Tuning a minibinder against an ABC transporter ATP-binding protein

The target is a putative ABC transport system ATP-binding protein from Pseudomonadota. Its binding site combines a hydrophobic patch of leucines and phenylalanines with many arginines and a few glutamates.

Target sequence: MDHIELRALGHWFEGRSQRGERKTIHLFDNLNLTVRAGRSHAILGPSGAGKSSLLAMIAALERPKAGEVAIQLDGKVADAISLRRRSGFVFQQFHLLPELDALGNVALPLRLRGDGEAREKARHWLDRVGLSARAAHRPNQLSGGEQQRLAIARAFVAEPAFVFADEPTGNLDQHTAAYIGELLFGCVQEQGSALVLVTHSNTLSRMADCRHQLSGGRLELLA

Starting sequence of the 64-residue minibinder: MEKIIKLLAKVLGLKDENKAKSIIKRHNDKFEKAYKKFKKKDDDDDDDDDLIELLYDFFIYIIF

Predicted structure:
Amino acid sequence: MDHIELRALGHWFEGRSQRGERKTIHLFDNLNLTVRAGRSHAILGPSGAGKSSLLAMIAALERPKAGEVAIQLDGKVADAISLRRRSGFVFQQFHLLPELDALGNVALPLRLRGDGEAREKARHWLDRVGLSARAAHRPNQLSGGEQQRLAIARAFVAEPAFVFADEPTGNLDQHTAAYIGELLFGCVQEQGSALVLVTHSNTLSRMADCRHQLSGGRLELLA
Amino acid sequence: MEKIIKLLAKVLGLKDENKAKSIIKRHNDKFEKAYKKFKKKDDDDDDDDDLIELLYDFFIYIIF
């Protein structure tokens, strides 16, 4: 079964005290977490707790200074490159390419893999997120909610084993945020993906199977 | 660098290579991050498959 395991994860950086002394600032101290296929995890925490940094390390985009991120895919030990090819990403700021229309943005992960059916698969996902009529629109012609639906389609087009979401409803009004949350979790469930979600939203976090609090460099299971 | 821009435009279906150049310039810090990992490899060739790996990492860093 596919999983990502954080083993005694530690991370710190060097800074200056108010007196100018060199000081080690610990962001994470001995974090343990197992993210399994078909399970969703929400990580809550105050601003500055390191939620985005933790997400980057779980996704193997950044290395911790101590501990290990162990990845298993298809019953075998896997590396960061293999995980990234099995991953989808949804972010608060969408990060859509303004040079591409909606179809182009959704197709991008598959085009980078040389998938000859990239456009057809992207069109299917545009339909899934309710944007079939917007396929030729550019990001600046779409509402924030429409852009996030587009980003979700992009995240799922390659049928990921893992989906990583960082405040995916943070720029949206309450009604739109609820719709996006339901869409994201629905897609995760349909694909059987694992989800790792960092958010300050209690409403969104309660949709996850497991909830964790990141505070003081420690991770605590809430439910 | 010209090869990377041409490949990016081709992969994205962009007719104007200046649009691919604009993407790289707008996300220069992320491109440099991906390029740094690419340069650590022993093989110093212009293979399109190797350059696609660079572009894949670049795109992931843009999103993330």
């Amino acid at each position: 079964m596919d999983h990502i395991e954080l083993r005694a994860l530690g991370h710190w950086f060097e800074g200056r005290s108010q007196r100018g002394e060199r000081k080690t600032i610990h962001l994470f101290d001995n974090l343990n977490l197992t993210v399994r296929a078909g399970r969703s995890h929400a990580i809550l925490g105050p601003s500055g707790a390191g939620k985005s940094s933790l997400l980057a390390m779980i996704a193997a985009l950044e290395r911790p200074k101590a501990g290990e991120v162990a990845i298993q895919l298809d019953g075998k030990v896997a590396d960061a490159i293999s995980l990234r090819r099995r991953s989808g990403f949804v972010f608060q700021q969408f990060h859509l390419l303004p040079e591409l229309d909606a179809l182009g943005n959704v197709a991008l992960p598959l085009r980078l893999r040389g998938d000859g059916e990239a456009r057809e698969k992207a069109r299917h996902w545009l339909d899934r997120v309710g944007l079939s009529a917007r396929a030729a629109h550019r990001p600046n012609q779409l509402s924030g909610g429409e852009q996030q639906r587009l980003a979700i389609a992009r995240a799922f087009v390659a049928e990921p084993a893992f989906v990583f979401a960082d405040e995916p409803t943070g720029n949206l009004d309450q009604h739109t945020a609820a719709y996006i949350g339901e869409l994201l979790f629905g897609c995760v469930q349909e694909q059987g993906s694992a989800l790792v979600l960092v958010t300050h939203s209690n409403t969104l976090s309660r949709m996850a199977d497991c909830r964790h609090q990141l505070s003081g460099g420690r991770l605590e299971l809430l439910a | 660098m010209e090869k990377i821009i041409k490949l990016l435009a081709k992969v994205l279906g962009l007719k104007d290579e200046n649009k691919a150049k604009s993407i790289i310039k707008r996300h220069n810090d992320k491109f440099e991050k991906a390029y740094k990992k690419f340069k650590k490899k022993d093989d110093d060739d212009d293979d399109d498959d190797d350059l696609i790996e660079l572009l894949y990492d670049f795109f992931i860093y843009i999103i993330f």

All structures and binding effects described here are computed predictions, and none has been measured.

The binder has four helices. Tyr56, Phe59, Ile60 and Ile63 in helix 4, with the terminal Phe64, cover a target surface that includes Leu61, Phe89, Phe91, Leu108 and Leu112. Val11 and Leu12 in helix 1 meet the target's Leu100, Leu108, Arg111 and Leu112, while helix 2 lies along the target loop around Glu99. Each trial is compared with the parent sequence, the best design up to that point.

Trial 1 makes V11W/E53A/I60W, and predicted binding is greatly reduced. In the parent, binder Val11 touches target Arg111 and Leu112, Glu53 grazes target Ile81 and Arg85, and Ile60 sits against target Leu61 and Phe89. The variant cannot be placed reliably on the target. The tryptophans may be too bulky, although no single mutation can be blamed.

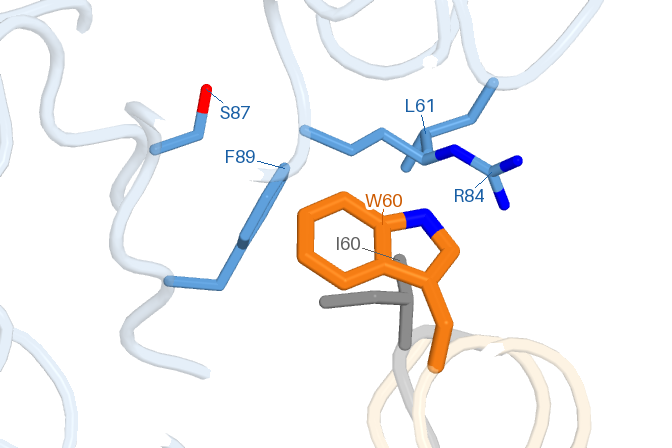
I60W near target Leu61, Arg84 and Phe89, with the old side chain gray, the new one orange and target residues blue. Here and below, any dashes link polar atoms that lie close in one sampled model; the text follows the consensus of the predictions, so the two can differ.

Trial 2, I52M, ranks higher and becomes the parent sequence. Ile52 in binder helix 4 hardly reaches target Leu112, whereas methionine rests against it, probably because its longer, flexible chain spans the gap. The gain comes even though binder Tyr56 loses contact with target Arg85, and binder Phe64 with target Leu55.

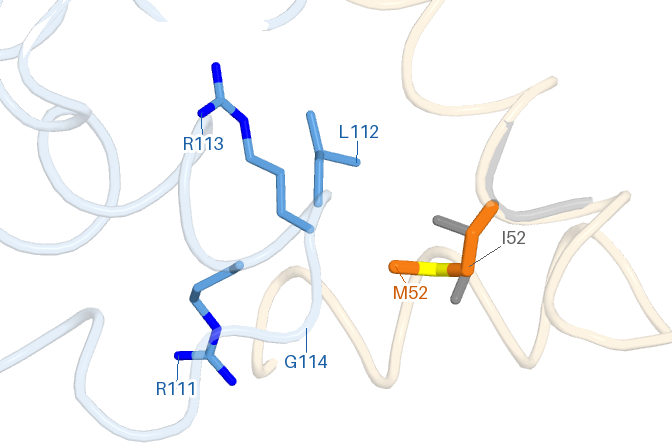
I52M beside target Arg111, Leu112 and Arg113.

In trial 3, F59Y leaves predicted binding essentially unchanged. Either ring at this helix 4 position touches target Leu108 and Leu112, but tyrosine gives up target Leu97 for Pro109 and Arg154. Binder Ile63 also gains contact with target Phe89. The exchange appears to be roughly even, and the parent is kept.

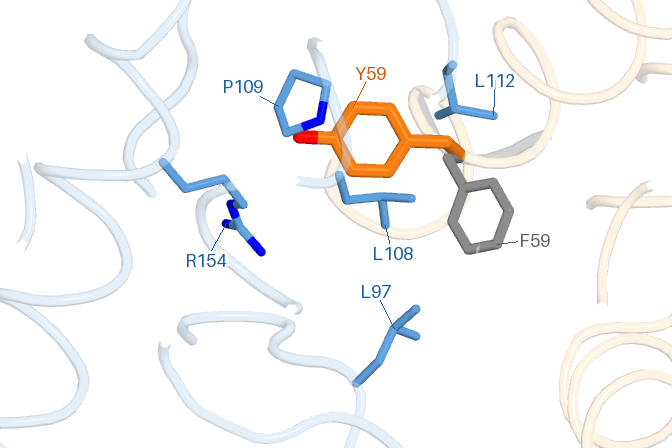
F59Y among target Leu97, Leu108, Pro109, Leu112 and Arg154.

Trial 4 introduces K19E/K33R/L54M, which is predicted to boost binding. Lys19 in binder helix 2 sits near the similarly charged target Arg138; glutamate removes that pairing and lies against target Glu99. In helix 3, Lys33 has no lasting contact in this parent, while arginine forms a salt bridge with target Glu62 and a hydrogen bond to the backbone of target Leu61. Binder position 54 has no consistent target contact either way, and binder Leu12 loses target Leu100. Better charge matching is a plausible cause, and all three mutations are carried forward.

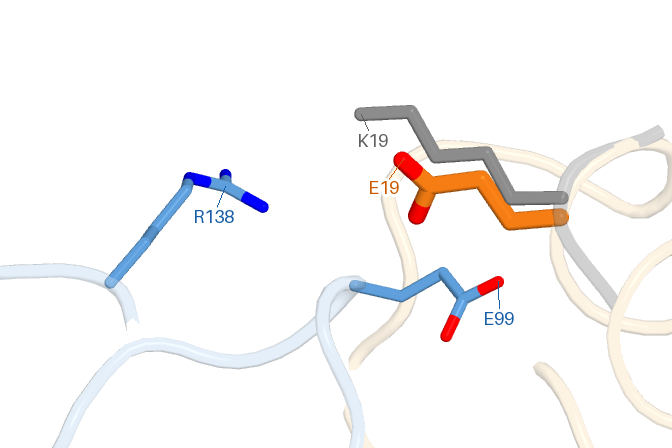
K19E near target Glu99 and Arg138.

Trial 5, K37E/Y56E/I60F, is far inferior by the score. Binder Tyr56 lies against target Arg84, Arg85, Leu112 and Arg113, with hydrogen bonds to Arg113 and the Arg84 backbone. Glutamate keeps the Leu112 contact and forms salt bridges with Arg85 and Arg113, but these may be a poor substitute for a broad ring. Binder Phe60 keeps the partners of Ile60, and Glu37 finds none. Elsewhere, binder Arg33 and Glu53 lose their salt bridges, and Leu12 parts from target Leu108.

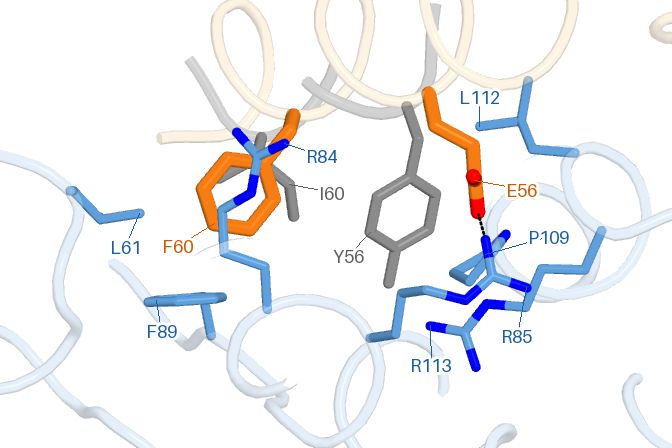
Y56E/I60F with target Leu61, Arg84, Arg85, Phe89, Leu112 and Arg113.

With R26M/F59M/F64V, trial 6 is expected to give a much weaker binder. No dependable complex emerges, so only the old contacts offer clues. The mutations remove the charge that pairs binder Arg26 with target Glu99, the Phe59 ring from among the target's leucines, and the Phe64 ring from a pocket of target Leu55, Ala56, Leu61, Phe89 and Phe91. Any of these losses could matter.

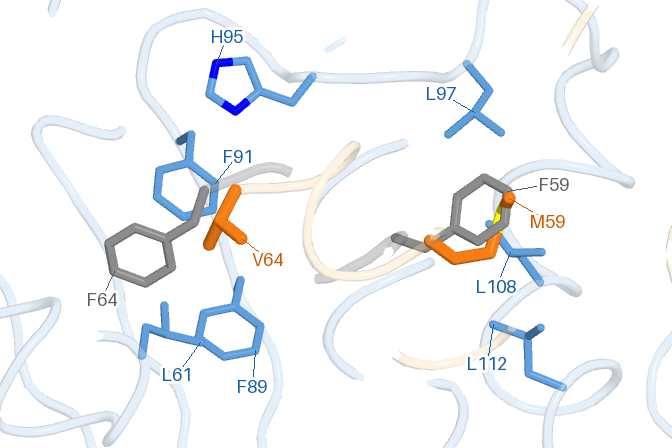
F59M/F64V with target Leu61, Phe89, Phe91, Leu97, Leu108 and Leu112.

Trial 7, V11A, ranks about level with the parent and is not kept. Alanine in helix 1 gives up valine's packing against target Arg111 and Leu112, and makes a backbone hydrogen bond to Arg111. The valine side chain seems to contribute little.

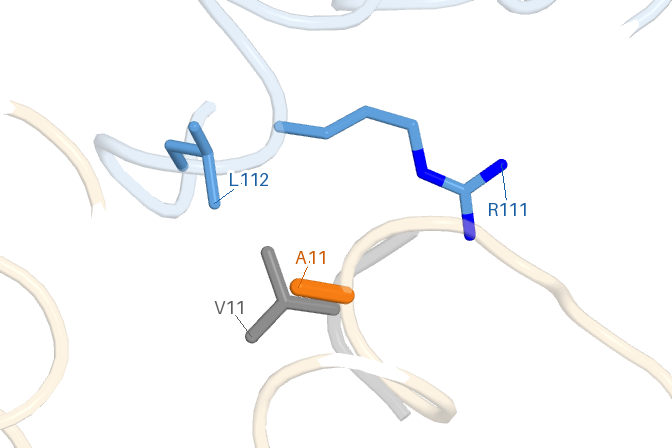
V11A beside target Arg111 and Leu112.

Trial 8 makes E19R, and predicted binding is reduced. The binder residue loses its contact with target Glu99 and again puts positive charge near target Arg138. Renewed contact between binder Leu12 and target Leu100 does not compensate. Because this mutation comes alone, it supports the inference that charge repulsion at position 19 is costly.

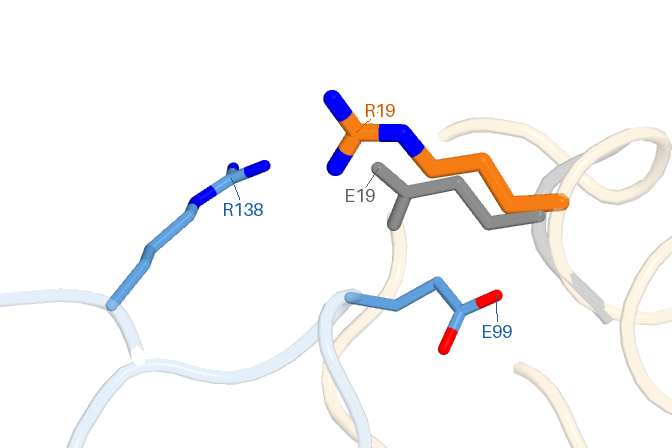
E19R near target Glu99 and Arg138.

In trial 9, V11N/Y56S/I60L ranks far lower. The variant has no convincing binding mode. Serine is probably too small to cover target Arg84, Arg85, Leu112 and Arg113 as binder Tyr56 does. However, asparagine also brings polarity near target Leu112, and leucine alters the shape facing target Leu61 and Phe89, so the cause remains open.

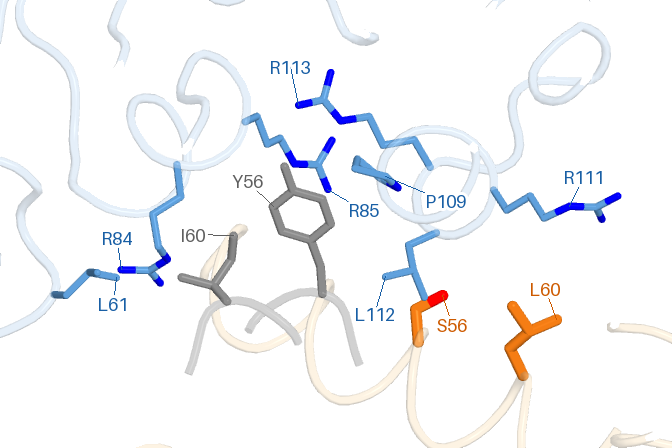
Y56S/I60L laid onto the parent's pose, with target Leu61, Arg84, Arg85, Leu112 and Arg113.

Trial 10 combines G13E/F59Y/I63A, and predicted binding is improved. Gly13, in the binder loop after helix 1, has no stable partner, whereas glutamate forms salt bridges with target Arg111 and Arg119. Binder Tyr59 repeats the contacts seen in trial 3. Ala63 gives up isoleucine's packing against target Phe89 and Arg154 but keeps the backbone hydrogen bond to target His95. Binder Leu12 also regains target Leu100, and binder Ser22 hydrogen-bonds to target Glu99. Since F59Y alone makes little difference in an earlier parent, the new salt bridges are an attractive explanation, though their effect is not isolated. This variant becomes the parent sequence.

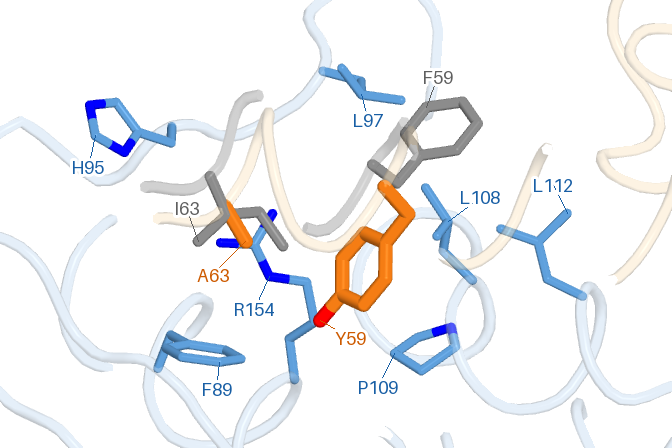
F59Y/I63A with target Phe89, His95, Leu108, Pro109, Leu112 and Arg154.

Trial 11, Y56E/D57W/A63Q, is predicted to diminish binding. Binder Glu56 forms salt bridges with target Arg84, Arg85 and Arg113. Trp57 trades aspartate's salt bridge with Arg84 for packing against target Leu61, Ala80, Ile81 and Arg84, and Gln63 touches target Phe91 and hydrogen-bonds to target Arg154. These contacts look favorable and do not readily explain the result. The cost may lie in losing the Tyr56 ring, the Asp57 charge or the contact of binder Phe64 with target Leu55.

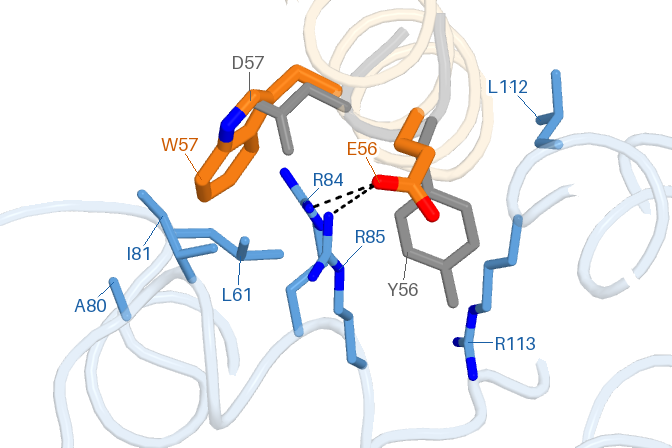
Y56E/D57W with target Leu61, Ile81, Arg84, Arg85, Leu112 and Arg113.

Trial 12 makes E53D, with predicted binding about unchanged. The shorter acid in helix 4 still forms a salt bridge with target Arg85, suggesting that side-chain length matters little here. Binder Phe64 loses target Leu55 without evident cost, and the parent stays.

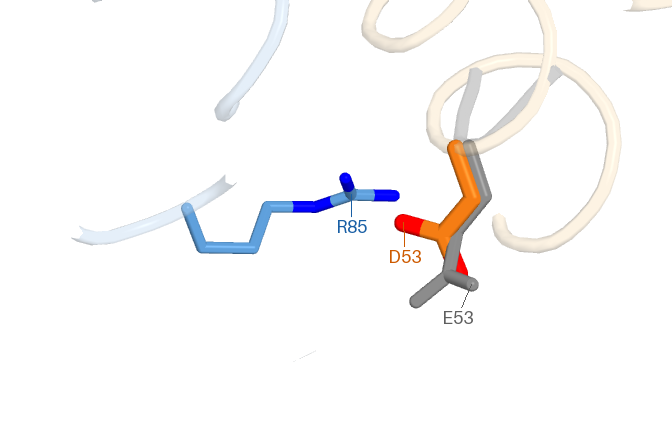
E53D beside target Arg85.

Trial 13, S22T/N28S/E53D, is comparable to the parent by the score and is not adopted. Threonine only brushes target Glu99, where binder Ser22 makes a hydrogen bond, so that bond appears dispensable. Position 28 in helix 3 has no regular target contact with either residue, and Asp53 again pairs with target Arg85.

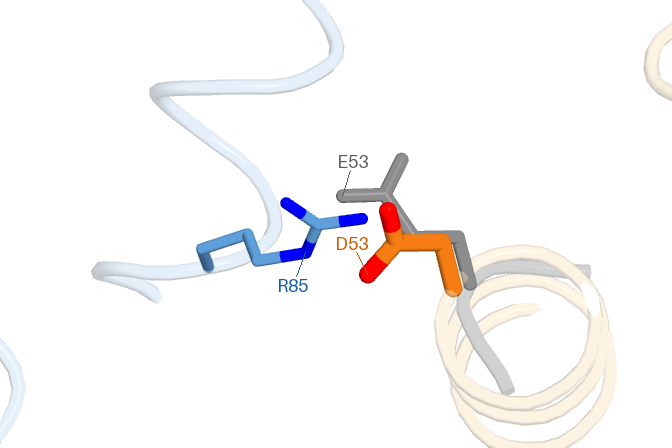
The E53D mutation of trial 13, with target Arg85.

In trial 14, L12Q/E19F/E53R sharply reduces predicted binding. The model finds no trustworthy arrangement of the two proteins. Binder Leu12 nestles among target Leu100, Leu108 and Leu112, an unpromising setting for a polar glutamine. Binder Glu19 forms a salt bridge with target Arg138 in this parent, which phenylalanine cannot do, and Arg53 would face the like charge of target Arg85. Each is a plausible contributor.

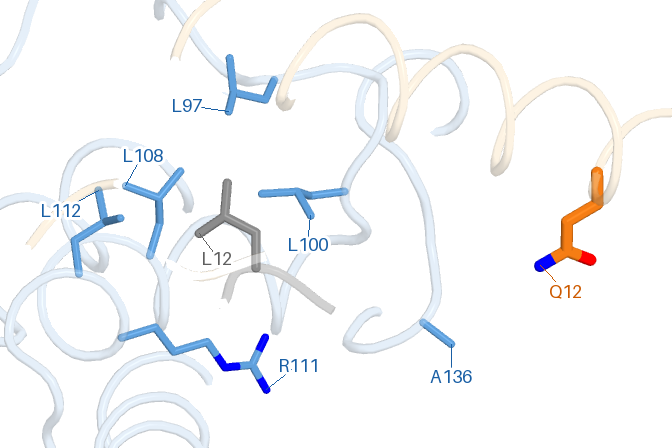
L12Q laid onto the parent's pose, with target Leu97, Leu100, Leu108 and Leu112.

Trial 15, L12M/R26I/M52F, is expected to be a far weaker binder. Its position on the target is uncertain. Isoleucine cannot reproduce the salt bridge from binder Arg26 to target Glu99, and the other mutations reshape side chains that meet target Leu112. As in trial 6, Arg26 changes alongside other residues, so its importance is suggested rather than shown.

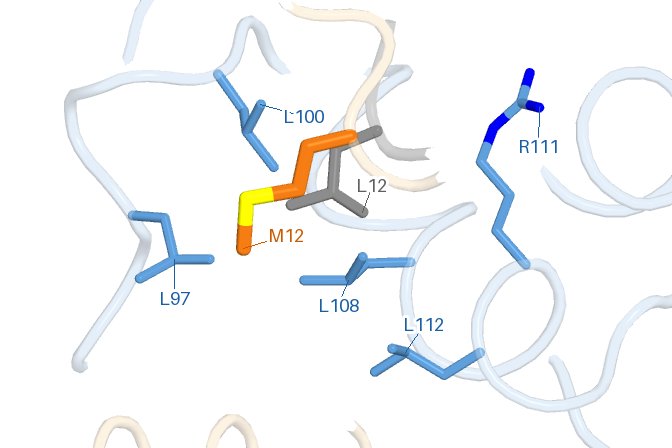
L12M among target Leu97, Leu100, Leu108 and Leu112.

Trial 16 tries V11L and ranks about the same, leaving the parent in place. Leucine touches target Leu112 but not Arg111, and binder Met52 shifts from target Leu112 to Arg113. Together with V11A, this suggests that position 11 accepts aliphatic side chains of several sizes.

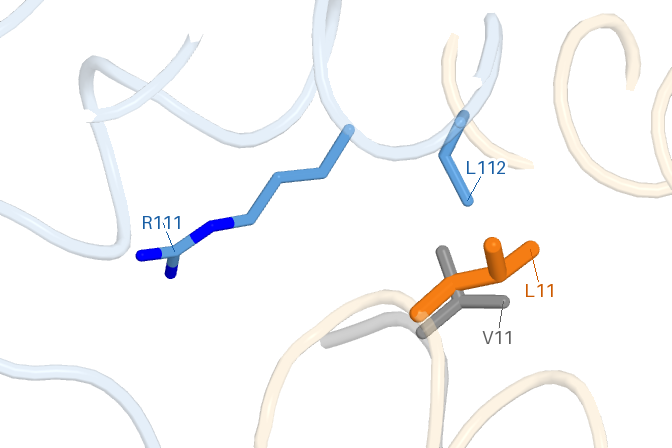
V11L beside target Arg111 and Leu112.

Trial 17, L12A/E19D/E53K, ranks far lower. No reliable bound structure is obtained. Alanine would leave a gap where binder Leu12 meets the target's leucines, and lysine would turn attraction to target Arg85 into repulsion. Aspartate keeps the charge of binder Glu19 but may reach target Arg138 less easily. These effects cannot be separated.

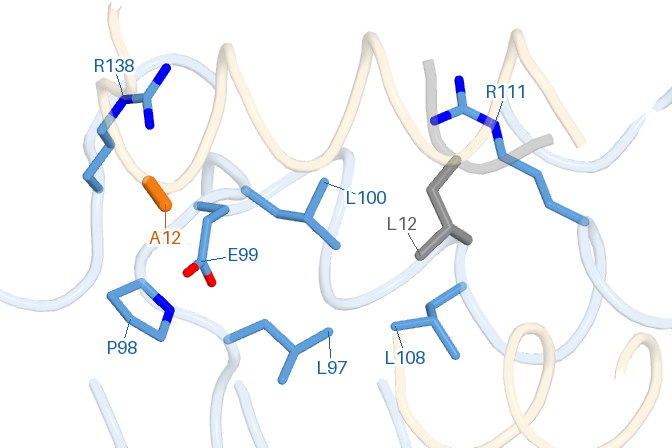
L12A laid onto the parent's pose, with target Leu97, Leu100, Leu108 and Arg111.

The best design overall comes from trial 10. It carries G13E/K19E/K33R/I52M/L54M/F59Y/I63A, ranks far higher than the starting design, and has a confidently predicted interface.

Final sequence: MEKIIKLLAKVLELKDENEAKSIIKRHNDKFERAYKKFKKKDDDDDDDDDLMEMLYDFYIYIAF

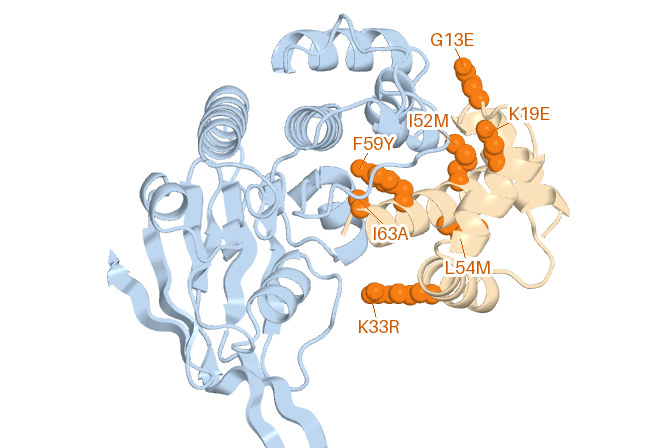
The whole final complex, with the target pale blue, the binder pale orange and side chains that differ from the start as orange spheres.

Against this target, the predictions favor a hydrophobic center bordered by complementary charges. The center uses binder Leu12, Met52 and either phenylalanine or tyrosine at 59 around target Leu108 and Leu112, with Tyr56 extending toward target Arg85 and Arg113. Binder Ile60 and Phe64 cover the region of target Leu61 and Phe89. Among these, only Met52 has a predicted benefit shown in isolation; the case for Leu12, Tyr56, Ile60 and Phe64 rests on contacts and combined mutations.

Around that center, the predictions favor acids at binder positions 13, 19, 53 and 57, facing the target's arginines, and arginines at 26 and 33, facing target Glu99 and Glu62. Binder position 53 accepts either acid, position 11 accepts alanine, valine or leucine, and position 63 can be small because its hydrogen bond uses the backbone. The clearest thing to avoid is positive charge at binder position 19. With less certainty, the predictions also argue against positive charge at 53, small or polar residues at 12, large aromatics at 11 or 60, and the loss of Arg26 or the rings at 56 and 64.